Biochemist: Which surface of ribosomal protein L14, from Oomycota, does this nanobody cover?

The target sequence is: MIQIQTKLKVNDNSGIKIGQCLKIYKKKVGKIGDTILISAKKLRLNQKKKIKIVKGDLFKALIIHTTYQKKSTIGNIIKFDKNCIIILNNQNKPLGTRIFGPITSEFRKQKNFKILSLASNIL

The starting nanobody is: QLQLVESGGGLVQAGGSMRLSCAASGFTDIYGMGWHRQAPGKQRELVAKIQYDIPKYDDSVKGRFTISRDNTKNTVYLQMNSLKVEDTAVYYCAASVLGPNSYDSYWGQGTQVTVSS

Here is the predicted structure of the unmutated complex.
Amino acid sequence: MIQIQTKLKVNDNSGIKIGQCLKIYKKKVGKIGDTILISAKKLRLNQKKKIKIVKGDLFKALIIHTTYQKKSTIGNIIKFDKNCIIILNNQNKPLGTRIFGPITSEFRKQKNFKILSLASNIL
Amino acid sequence: QLQLVESGGGLVQAGGSMRLSCAASGFTDIYGMGWHRQAPGKQRELVAKIQYDIPKYDDSVKGRFTISRDNTKNTVYLQMNSLKVEDTAVYYCAASVLGPNSYDSYWGQGTQVTVSS
């Protein structure tokens, strides 16, 4: 489960590499599929010239992986190596154009078609 | 069409108060708003900004200045209390927009704030 102050790997091409959780919307702890507020702690080196993200800037983010065990829709146990997020814009849509690595079937159940279209694989 | 309009500047005595306003028009998705200032012969510097209703202040103004935002009007305010002569500068409103794979910043024309001793 994700808590305030948890550092998270950003698995998209938004320009942010690592974020730190500052706020969890509507909940005390964050799980896969939850929206959180993060502070940008580390930026990717190969950003486009137009992207001028500064360390410490705040972004909404979506939790896509946690290190906690989770049963899938079919009963399998899923556990990821790291807590991972993607960055969202103000309308809760992905800021980047690609998600690195797999996502869980929870996003299909939630009918989040944009996330599904950006992902390389669904578990 | 995209415009930032500052208002509320002017002359004030040291120890006094002043409130700046900045209205944004033509924007559909403002990520953050804030204030920068530039004193004569100095570089423009951040004074305060607000992102997702969380303010951040330069150390020189903490406790004296308060930033707030009215999201229904896309308007940001800067309440300046206990003004010092060193606060004399042109104050610029800034707005940031998150686009696909981009981060764009827009600036107002600036408003003069003069603090007399």
């Amino acid at each position: 489960m994700i808590q305030i102050q948890t550092k998270l790997k950003v698995n998209d091409n938004s320009g942010i590499k690592i974020g730190q959780c500052l706020k969890i919307y509507k909940k005390k702890v964050g799980k896969i599929g939850d929206t959180i507020l993060i502070s940008a702690k580390k930026l990717r080196l190969n950003q486009k010239k137009k992207i001028k993200i500064v360390k410490g800037d705040l972004f909404k983010a979506l939790i896509i992986h946690t290190t906690y065990q989770k049963k899938s829709t079919i009963g399998n146990i899923i556990k990821f190596d790291k807590n991972c997020i993607i960055i969202l814009n103000n309308q809760n849509k992905p800021l980047g154009t690609r998600i690195f690595g797999p996502i869980t079937s929870e996003f299909r159940k939630q009918k989040n078609f944009k996330i599904l279209s950006l992902a390389s694989n669904i578990l | 069409q995209l415009q930032l309009v500052e208002s509320g500047g002017g002359l004030v005595q040291a120890g006094g108060s002043m409130r700046l306003s900045c209205a944004a028009s033509g924007f559909t998705d403002i990520y953050g708003m804030g204030w920068h200032r530039q004193a004569p012969g100095k570089q423009r510097e951040l004074v305060a900004k607000i992102q997702y209703d969380i303010p951040k202040y330069d150390d020189s103004v903490k406790g004296r200045f308060t930033i707030s935002r009215d999201n229904t009007k896309n308007t940001v305010y800067l309440q300046m209390n206990s003004l010092k002569v060193e606060d004399t500068a042109v104050y610029y409103c800034a707005a940031s927009v998150l686009g696909p794979n981009s981060y764009d910043s827009y600036w107002g024309q600036g408003t003069q704030v003069t603090v007399s001793s």

Structural biologist: It covers a patch of strands and loops where the target's hydrophobic L37, L58 and F59 lie beside the polar D57, K60, N89 and N90. Binder Y31, Q51, Y52 and I54 gather around target L58, and binder K49 forms a salt bridge with target D57. Numbering is sequential along each chain, with no antibody scheme. All structures and binding outcomes here are computed predictions, not measurements.

Biochemist: The first trial is N101→L in CDR3, where the asparagine makes a backbone hydrogen bond with target L95. What happens?

Structural biologist: The variant is more likely to bind, by the model, and becomes the template for further mutations. Leucine keeps that bond and settles against target N13, G96 and T97, so the gain probably comes from burying more surface.

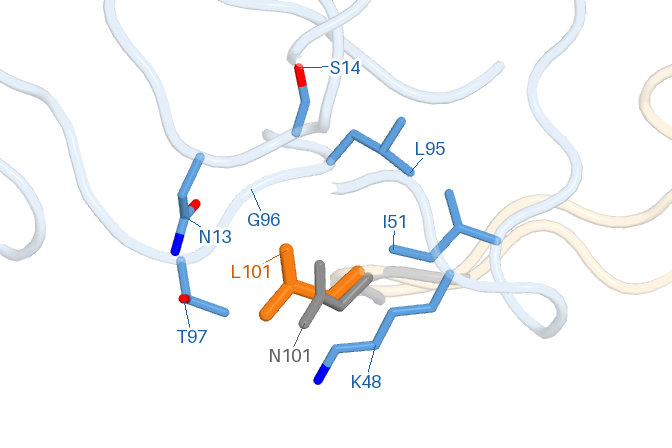
N101→L near target N13, L95, G96 and T97, with the old side chain gray, the new one orange and target residues blue. In every panel, a dashed line is a polar contact in that particular model; the text counts only contacts that most of the models share.

Biochemist: Next is D29→R/Y103→W. In CDR1, D29 hydrogen-bonds to target Q91, and in CDR3, Y103 does so to target D57.

Structural biologist: The pair is expected to reduce affinity sharply, so the template stays. The nanobody has no reliable placement. Either larger side chain might disrupt a polar contact, but their effects cannot be separated.

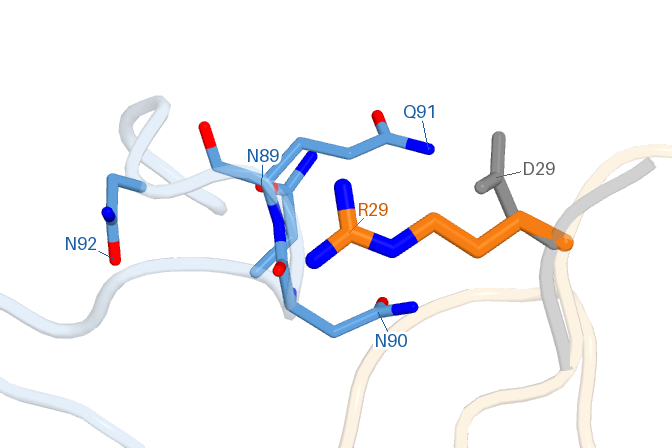
D29→R, overlaid on the template's pose, near target N90 and Q91.

Biochemist: What about Y31→N/L101→D? Y31, in CDR1, bonds to the backbone of target L58 and rests on L58 and F59. Binder L101 lies against target N13, G96 and T97 and bonds to L95.

Structural biologist: Together they are expected to enhance affinity, and both enter the template. Binder N31 keeps the bond to target L58, while D101 trades the leucine's contacts for a salt bridge with target K50. Binder S102 and Y103 also engage that lysine, and the backbone of binder P100 bonds to target N89. This CDR3 network plausibly outweighs contacts lost in the other loops, though neither mutation can take sole credit.

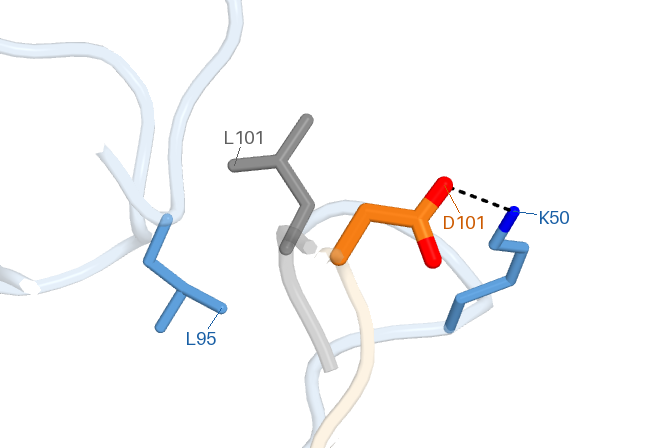
L101→D near target K50 and L95, with the old binder overlaid on the new pose.

Biochemist: In CDR3, L98 sits against target N89, N90 and L95. How does L98→I fare?

Structural biologist: Predicted affinity is about the same, and leucine stays. Isoleucine retains those partners and adds target F59, which suggests that either aliphatic shape fits.

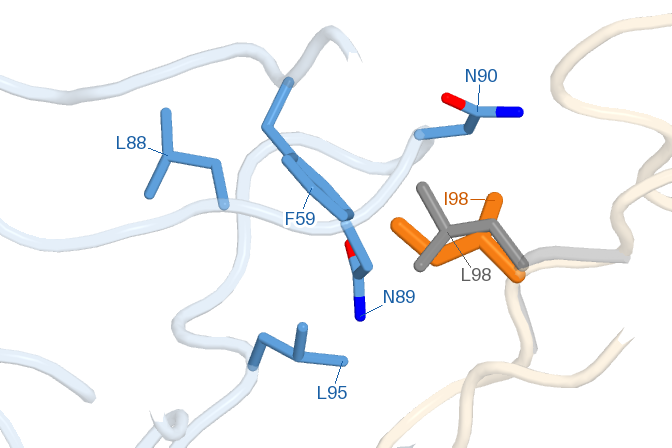
L98→I among target F59, N89, N90 and L95.

Biochemist: And Q51→M in CDR2? The glutamine touches target L58 and hydrogen-bonds to its backbone.

Structural biologist: By the model, this design is more likely to bind, and it becomes the template. Methionine gives up the hydrogen bond and lies across target D57 and L58, while binder Y103 loses some packing. A flexible nonpolar chain may suit the target leucine better than an amide, which is costly to strip of water.

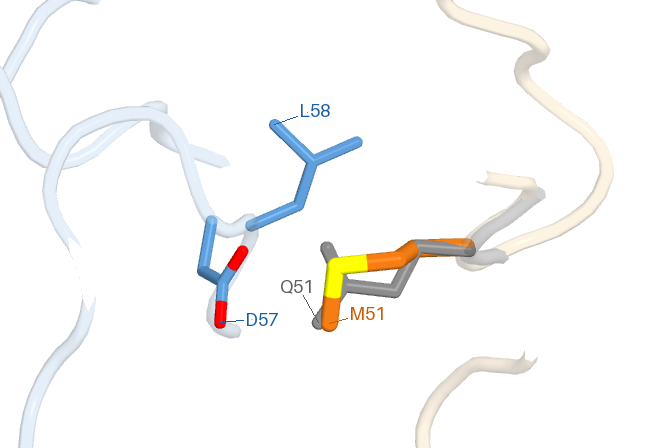
Q51→M beside target D57 and L58.

Biochemist: Its CDR2 neighbour Y52 contacts target L37, L58 and K60. What does Y52→P do?

Structural biologist: It is expected to reduce affinity greatly and is dropped. Proline makes no lasting contact with the target. Losing the broad aromatic surface is the likely cost, and proline may also distort the loop.

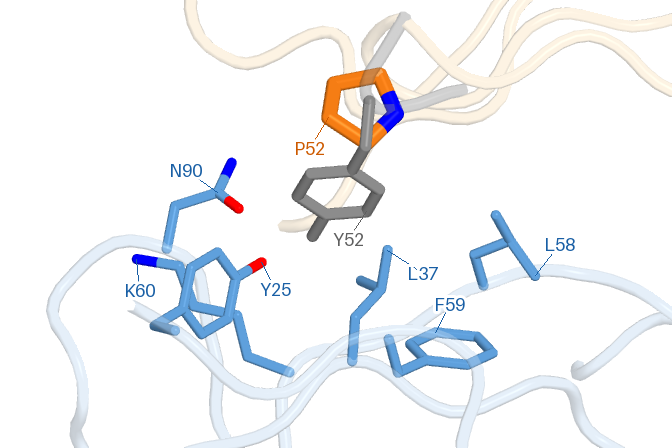
Y52→P near target L37, L58 and K60.

Biochemist: Also in CDR2, I54 leans on target L58. What comes of I54→W?

Structural biologist: The model finds it about as likely to bind, so isoleucine remains. Tryptophan reaches target L22 and L37 as well as L58, but binder N31 loses its hydrogen bond. The gain and loss may cancel.

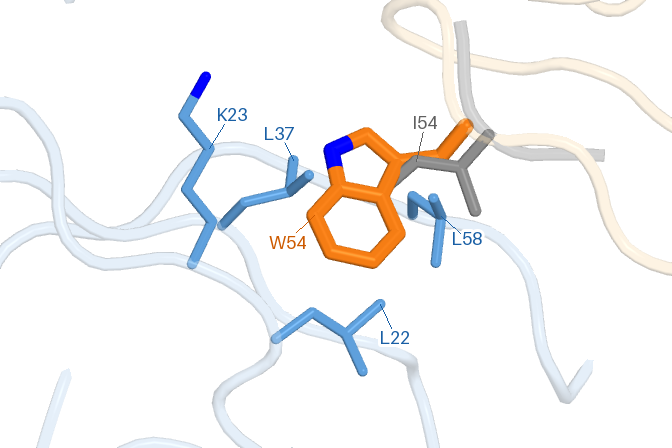
I54→W near target L22, L37 and L58.

Biochemist: In the current template, binder D29 only grazes target N90 and Q91. What about D29→P?

Structural biologist: That variant is far less likely to bind, by the model, and is set aside. No dependable pose emerges. Such faint contacts do not explain the drop, though proline may restrict the shape of CDR1.

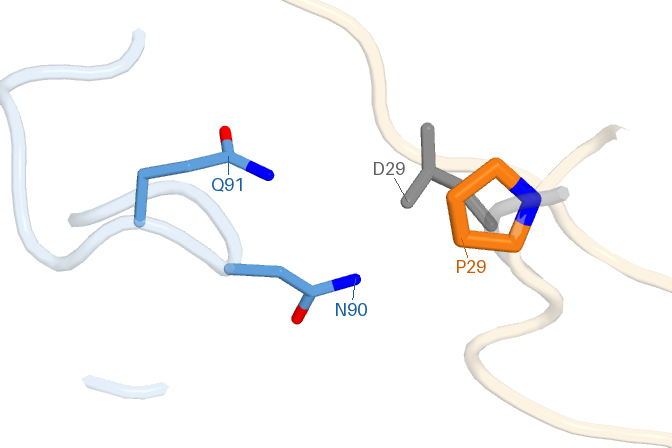
D29→P, overlaid on the template's pose, beside target N90 and Q91.

Biochemist: D104→N changes a CDR3 aspartate that forms a salt bridge with target K52. What follows?

Structural biologist: Expected affinity hardly changes, and the template keeps aspartate. Asparagine hydrogen-bonds to the backbone of target K50 instead, perhaps compensating for the lost charge pair.

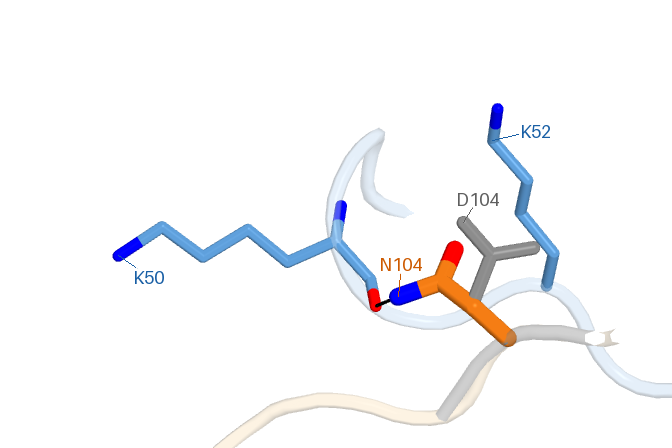
D104→N near target K50 and K52.

Biochemist: Binder N31 bonds to the backbone of target L58. How does N31→D compare?

Structural biologist: It is expected to reduce affinity steeply, so asparagine stays. The complex cannot be modelled with confidence. Asparagine and the original tyrosine can both donate a hydrogen bond to a backbone carbonyl, whereas charged aspartate cannot, which may be the difference.

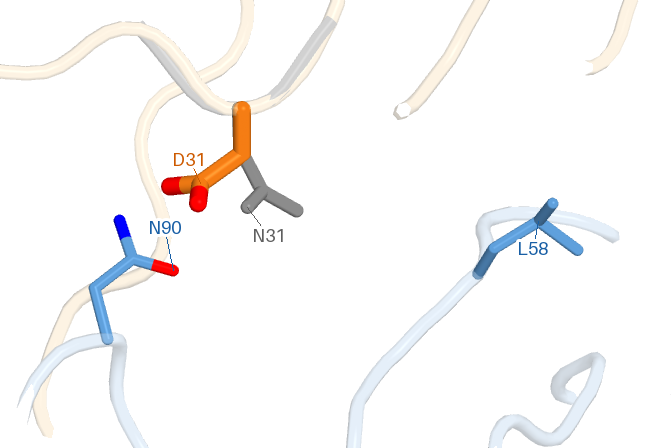
N31→D, overlaid on the template's pose, near target L58 and N90.

Biochemist: Then comes N31→Y/D101→Y, replacing the binder's partners for the target's L58 backbone and K50 side chain.

Structural biologist: The model makes this pair much less likely to bind, and neither is kept. Binder Y31 still bonds to target L58. Binder Y101 lies along target L95, G96 and T97 and bonds to K114, but the salt bridge disappears, as do contacts from binder P100 and S102. Disruption of that CDR3 network is a plausible cause, although position 31 may contribute.

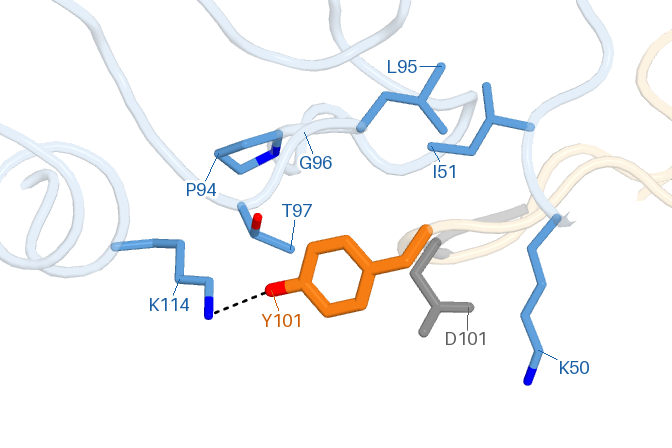
D101→Y near target K50, L95, G96, T97 and K114.

Biochemist: L98→I returns, now with M51 in the template. The leucine still touches target N89, N90 and L95.

Structural biologist: Again predicted affinity is essentially level, and leucine stays. This time isoleucine keeps only target N89, so the exact set of partners seems to matter little between these similar side chains.

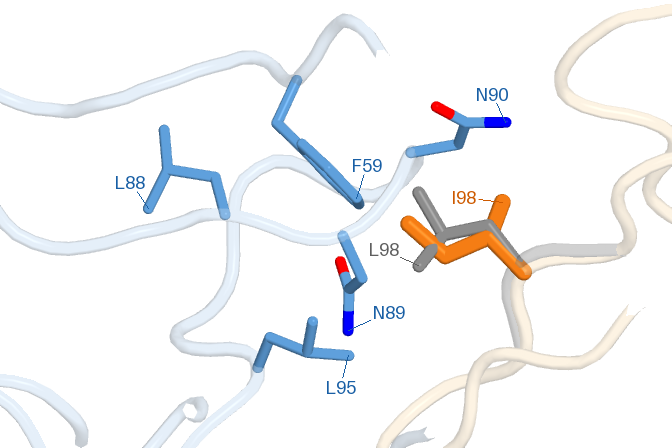
L98→I near target F59, N89, N90 and L95.

Biochemist: In CDR3, P100 bonds through its backbone to target N89. What about P100→L?

Structural biologist: It is about equally likely to bind, by the model, and is not adopted. Leucine preserves the bond and adds contact with target Q91, while binder N31 loses its bond. A contact made by the backbone probably leaves some freedom in the side chain.

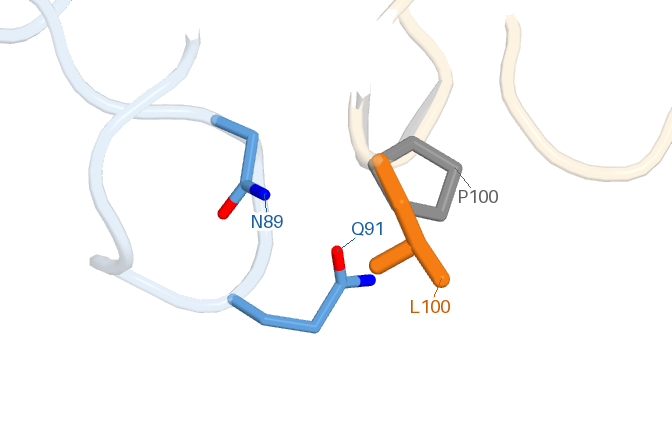
P100→L beside target N89 and Q91.

Biochemist: Next is M51→N/Y103→K. Binder M51 covers target D57 and L58. Binder Y103 pairs its backbone with target K50 and K52, rests on I51, I53 and F59, and hydrogen-bonds to D57.

Structural biologist: These are expected to reduce affinity by a wide margin, and the template is unchanged. There is no trustworthy pose to inspect. Both put more polar groups against hydrophobic target residues, a likely penalty that cannot be divided between them.

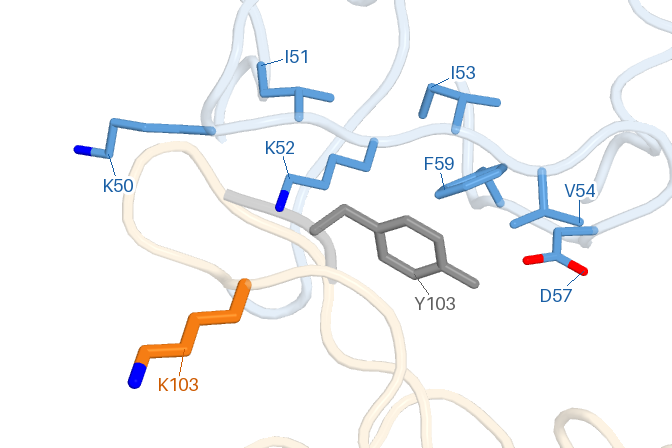
Y103→K, overlaid on the template's pose, near target I51, I53, D57 and F59.

Biochemist: Binder K56, in CDR2, just brushes target G56. What does K56→H give?

Structural biologist: A design much less likely to bind, by the model, so lysine stays. Histidine has no stable target contact, binder N31 loses its bond, and binder L98 loses touch with target N90. The effect may be indirect, since the local contacts do not account for it.

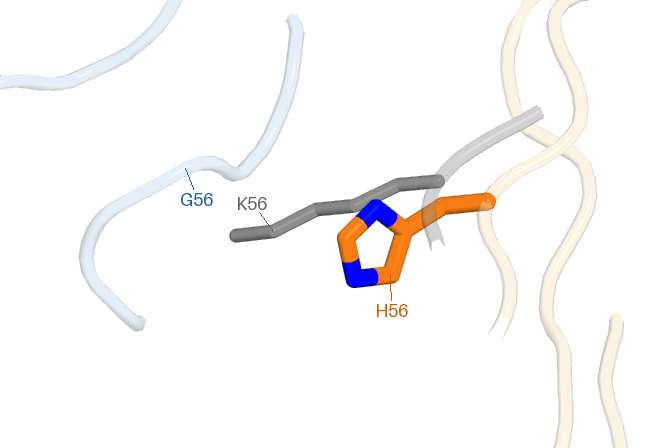
Binder K56→H near target G56.

Biochemist: What about Y103→I alone? The tyrosine spans target I51, I53 and F59, with bonds to K50, K52 and D57.

Structural biologist: This is expected to reduce affinity strongly and is discarded. Isoleucine touches target I53, F59 and L95, but the tyrosine's hydrogen bonds are gone, and binder P100 and D104 lose contacts too. New contacts with target N90 do not make up for it. Hydrophobicity alone seems insufficient here, with the ring and hydroxyl probably helping to position CDR3.

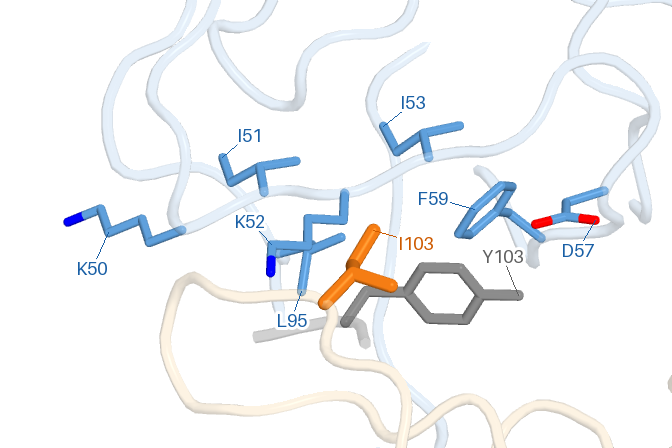
Y103→I among target I51, I53, D57, F59 and L95.

Biochemist: And L98→S, at the leucine that meets target N89, N90 and L95?

Structural biologist: By the model, it is far less likely to bind, and leucine is retained. Serine hydrogen-bonds to target N89, but the nanobody shifts and binder N31 loses its bond. Since isoleucine is tolerated, this position appears to need nonpolar bulk.

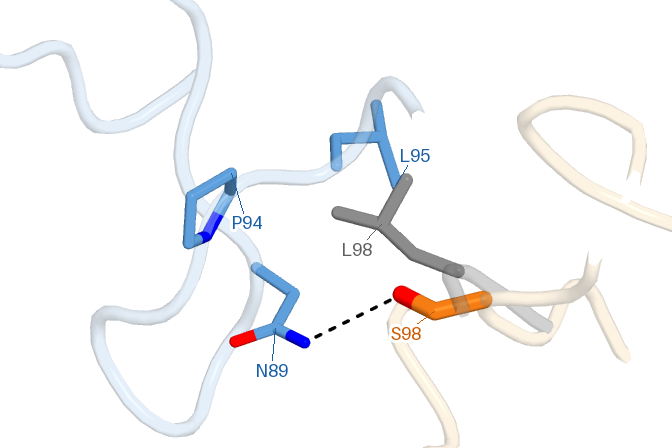
L98→S near target N89, P94 and L95, with the old binder overlaid on the new pose.

Biochemist: How about M51→Q/D101→G? The methionine lies on target D57 and L58, and the aspartate pairs with target K50.

Structural biologist: The combination is expected to reduce affinity, so the template stands. Glutamine regains its bond to the target L58 backbone, while glycine only skims target K50, I51 and L95. Undoing the earlier methionine gain probably costs something, and losing the salt bridge may add to that.

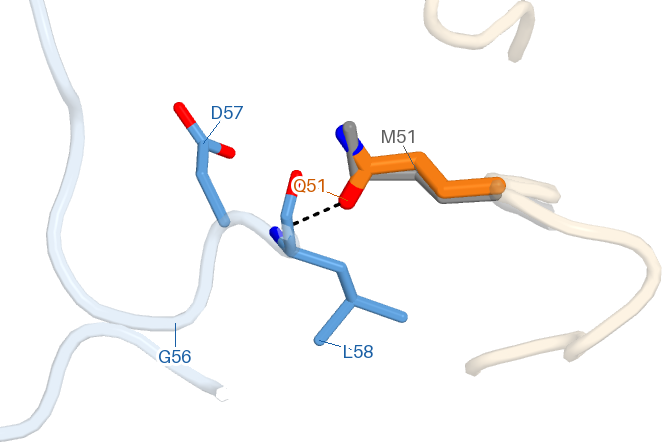
M51→Q beside target G56, D57 and L58.

Biochemist: Which design comes out best overall?

Structural biologist: The one carrying Y31→N/Q51→M/N101→D. By the model, it is far more likely to bind than the starting nanobody, and its interface is predicted with confidence.

Its sequence is: QLQLVESGGGLVQAGGSMRLSCAASGFTDINGMGWHRQAPGKQRELVAKIMYDIPKYDDSVKGRFTISRDNTKNTVYLQMNSLKVEDTAVYYCAASVLGPDSYDSYWGQGTQVTVSS

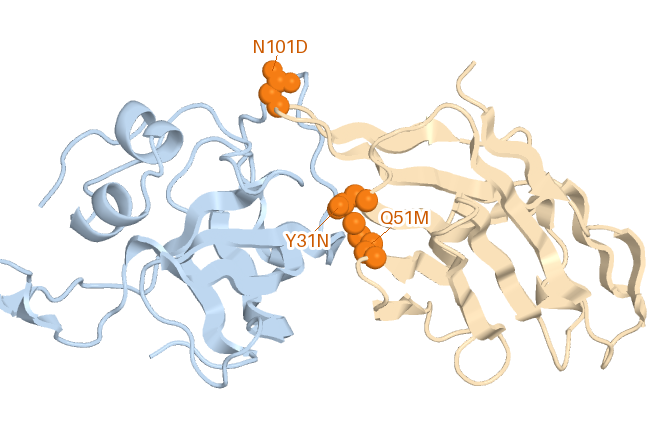
The whole final complex, with the target pale blue, the binder pale orange and side chains that differ from the start as orange spheres.

Biochemist: So what does this target want from a binder?

Structural biologist: The predictions favor nonpolar cover around target L58, supplied by binder M51, an aromatic Y52 and a hydrophobic residue at 54. Beside these sit a neutral hydrogen-bond donor at binder position 31 and binder K49, which pairs with target D57.

In CDR3, they favor leucine or isoleucine at 98 and tyrosine at 103, which combines packing with hydrogen bonds to the target's K50 to K52 loop and D57. Aspartate at binder 101 complements target K50, though its contribution is never isolated. Binder 100 tolerates leucine, and 104 tolerates asparagine.

They argue against giving the binder proline at 29 or 52, aspartate at 31, histidine at 56, serine at 98 or isoleucine at 103. Extra contact alone, as with tryptophan at 54, brings no predicted gain in affinity.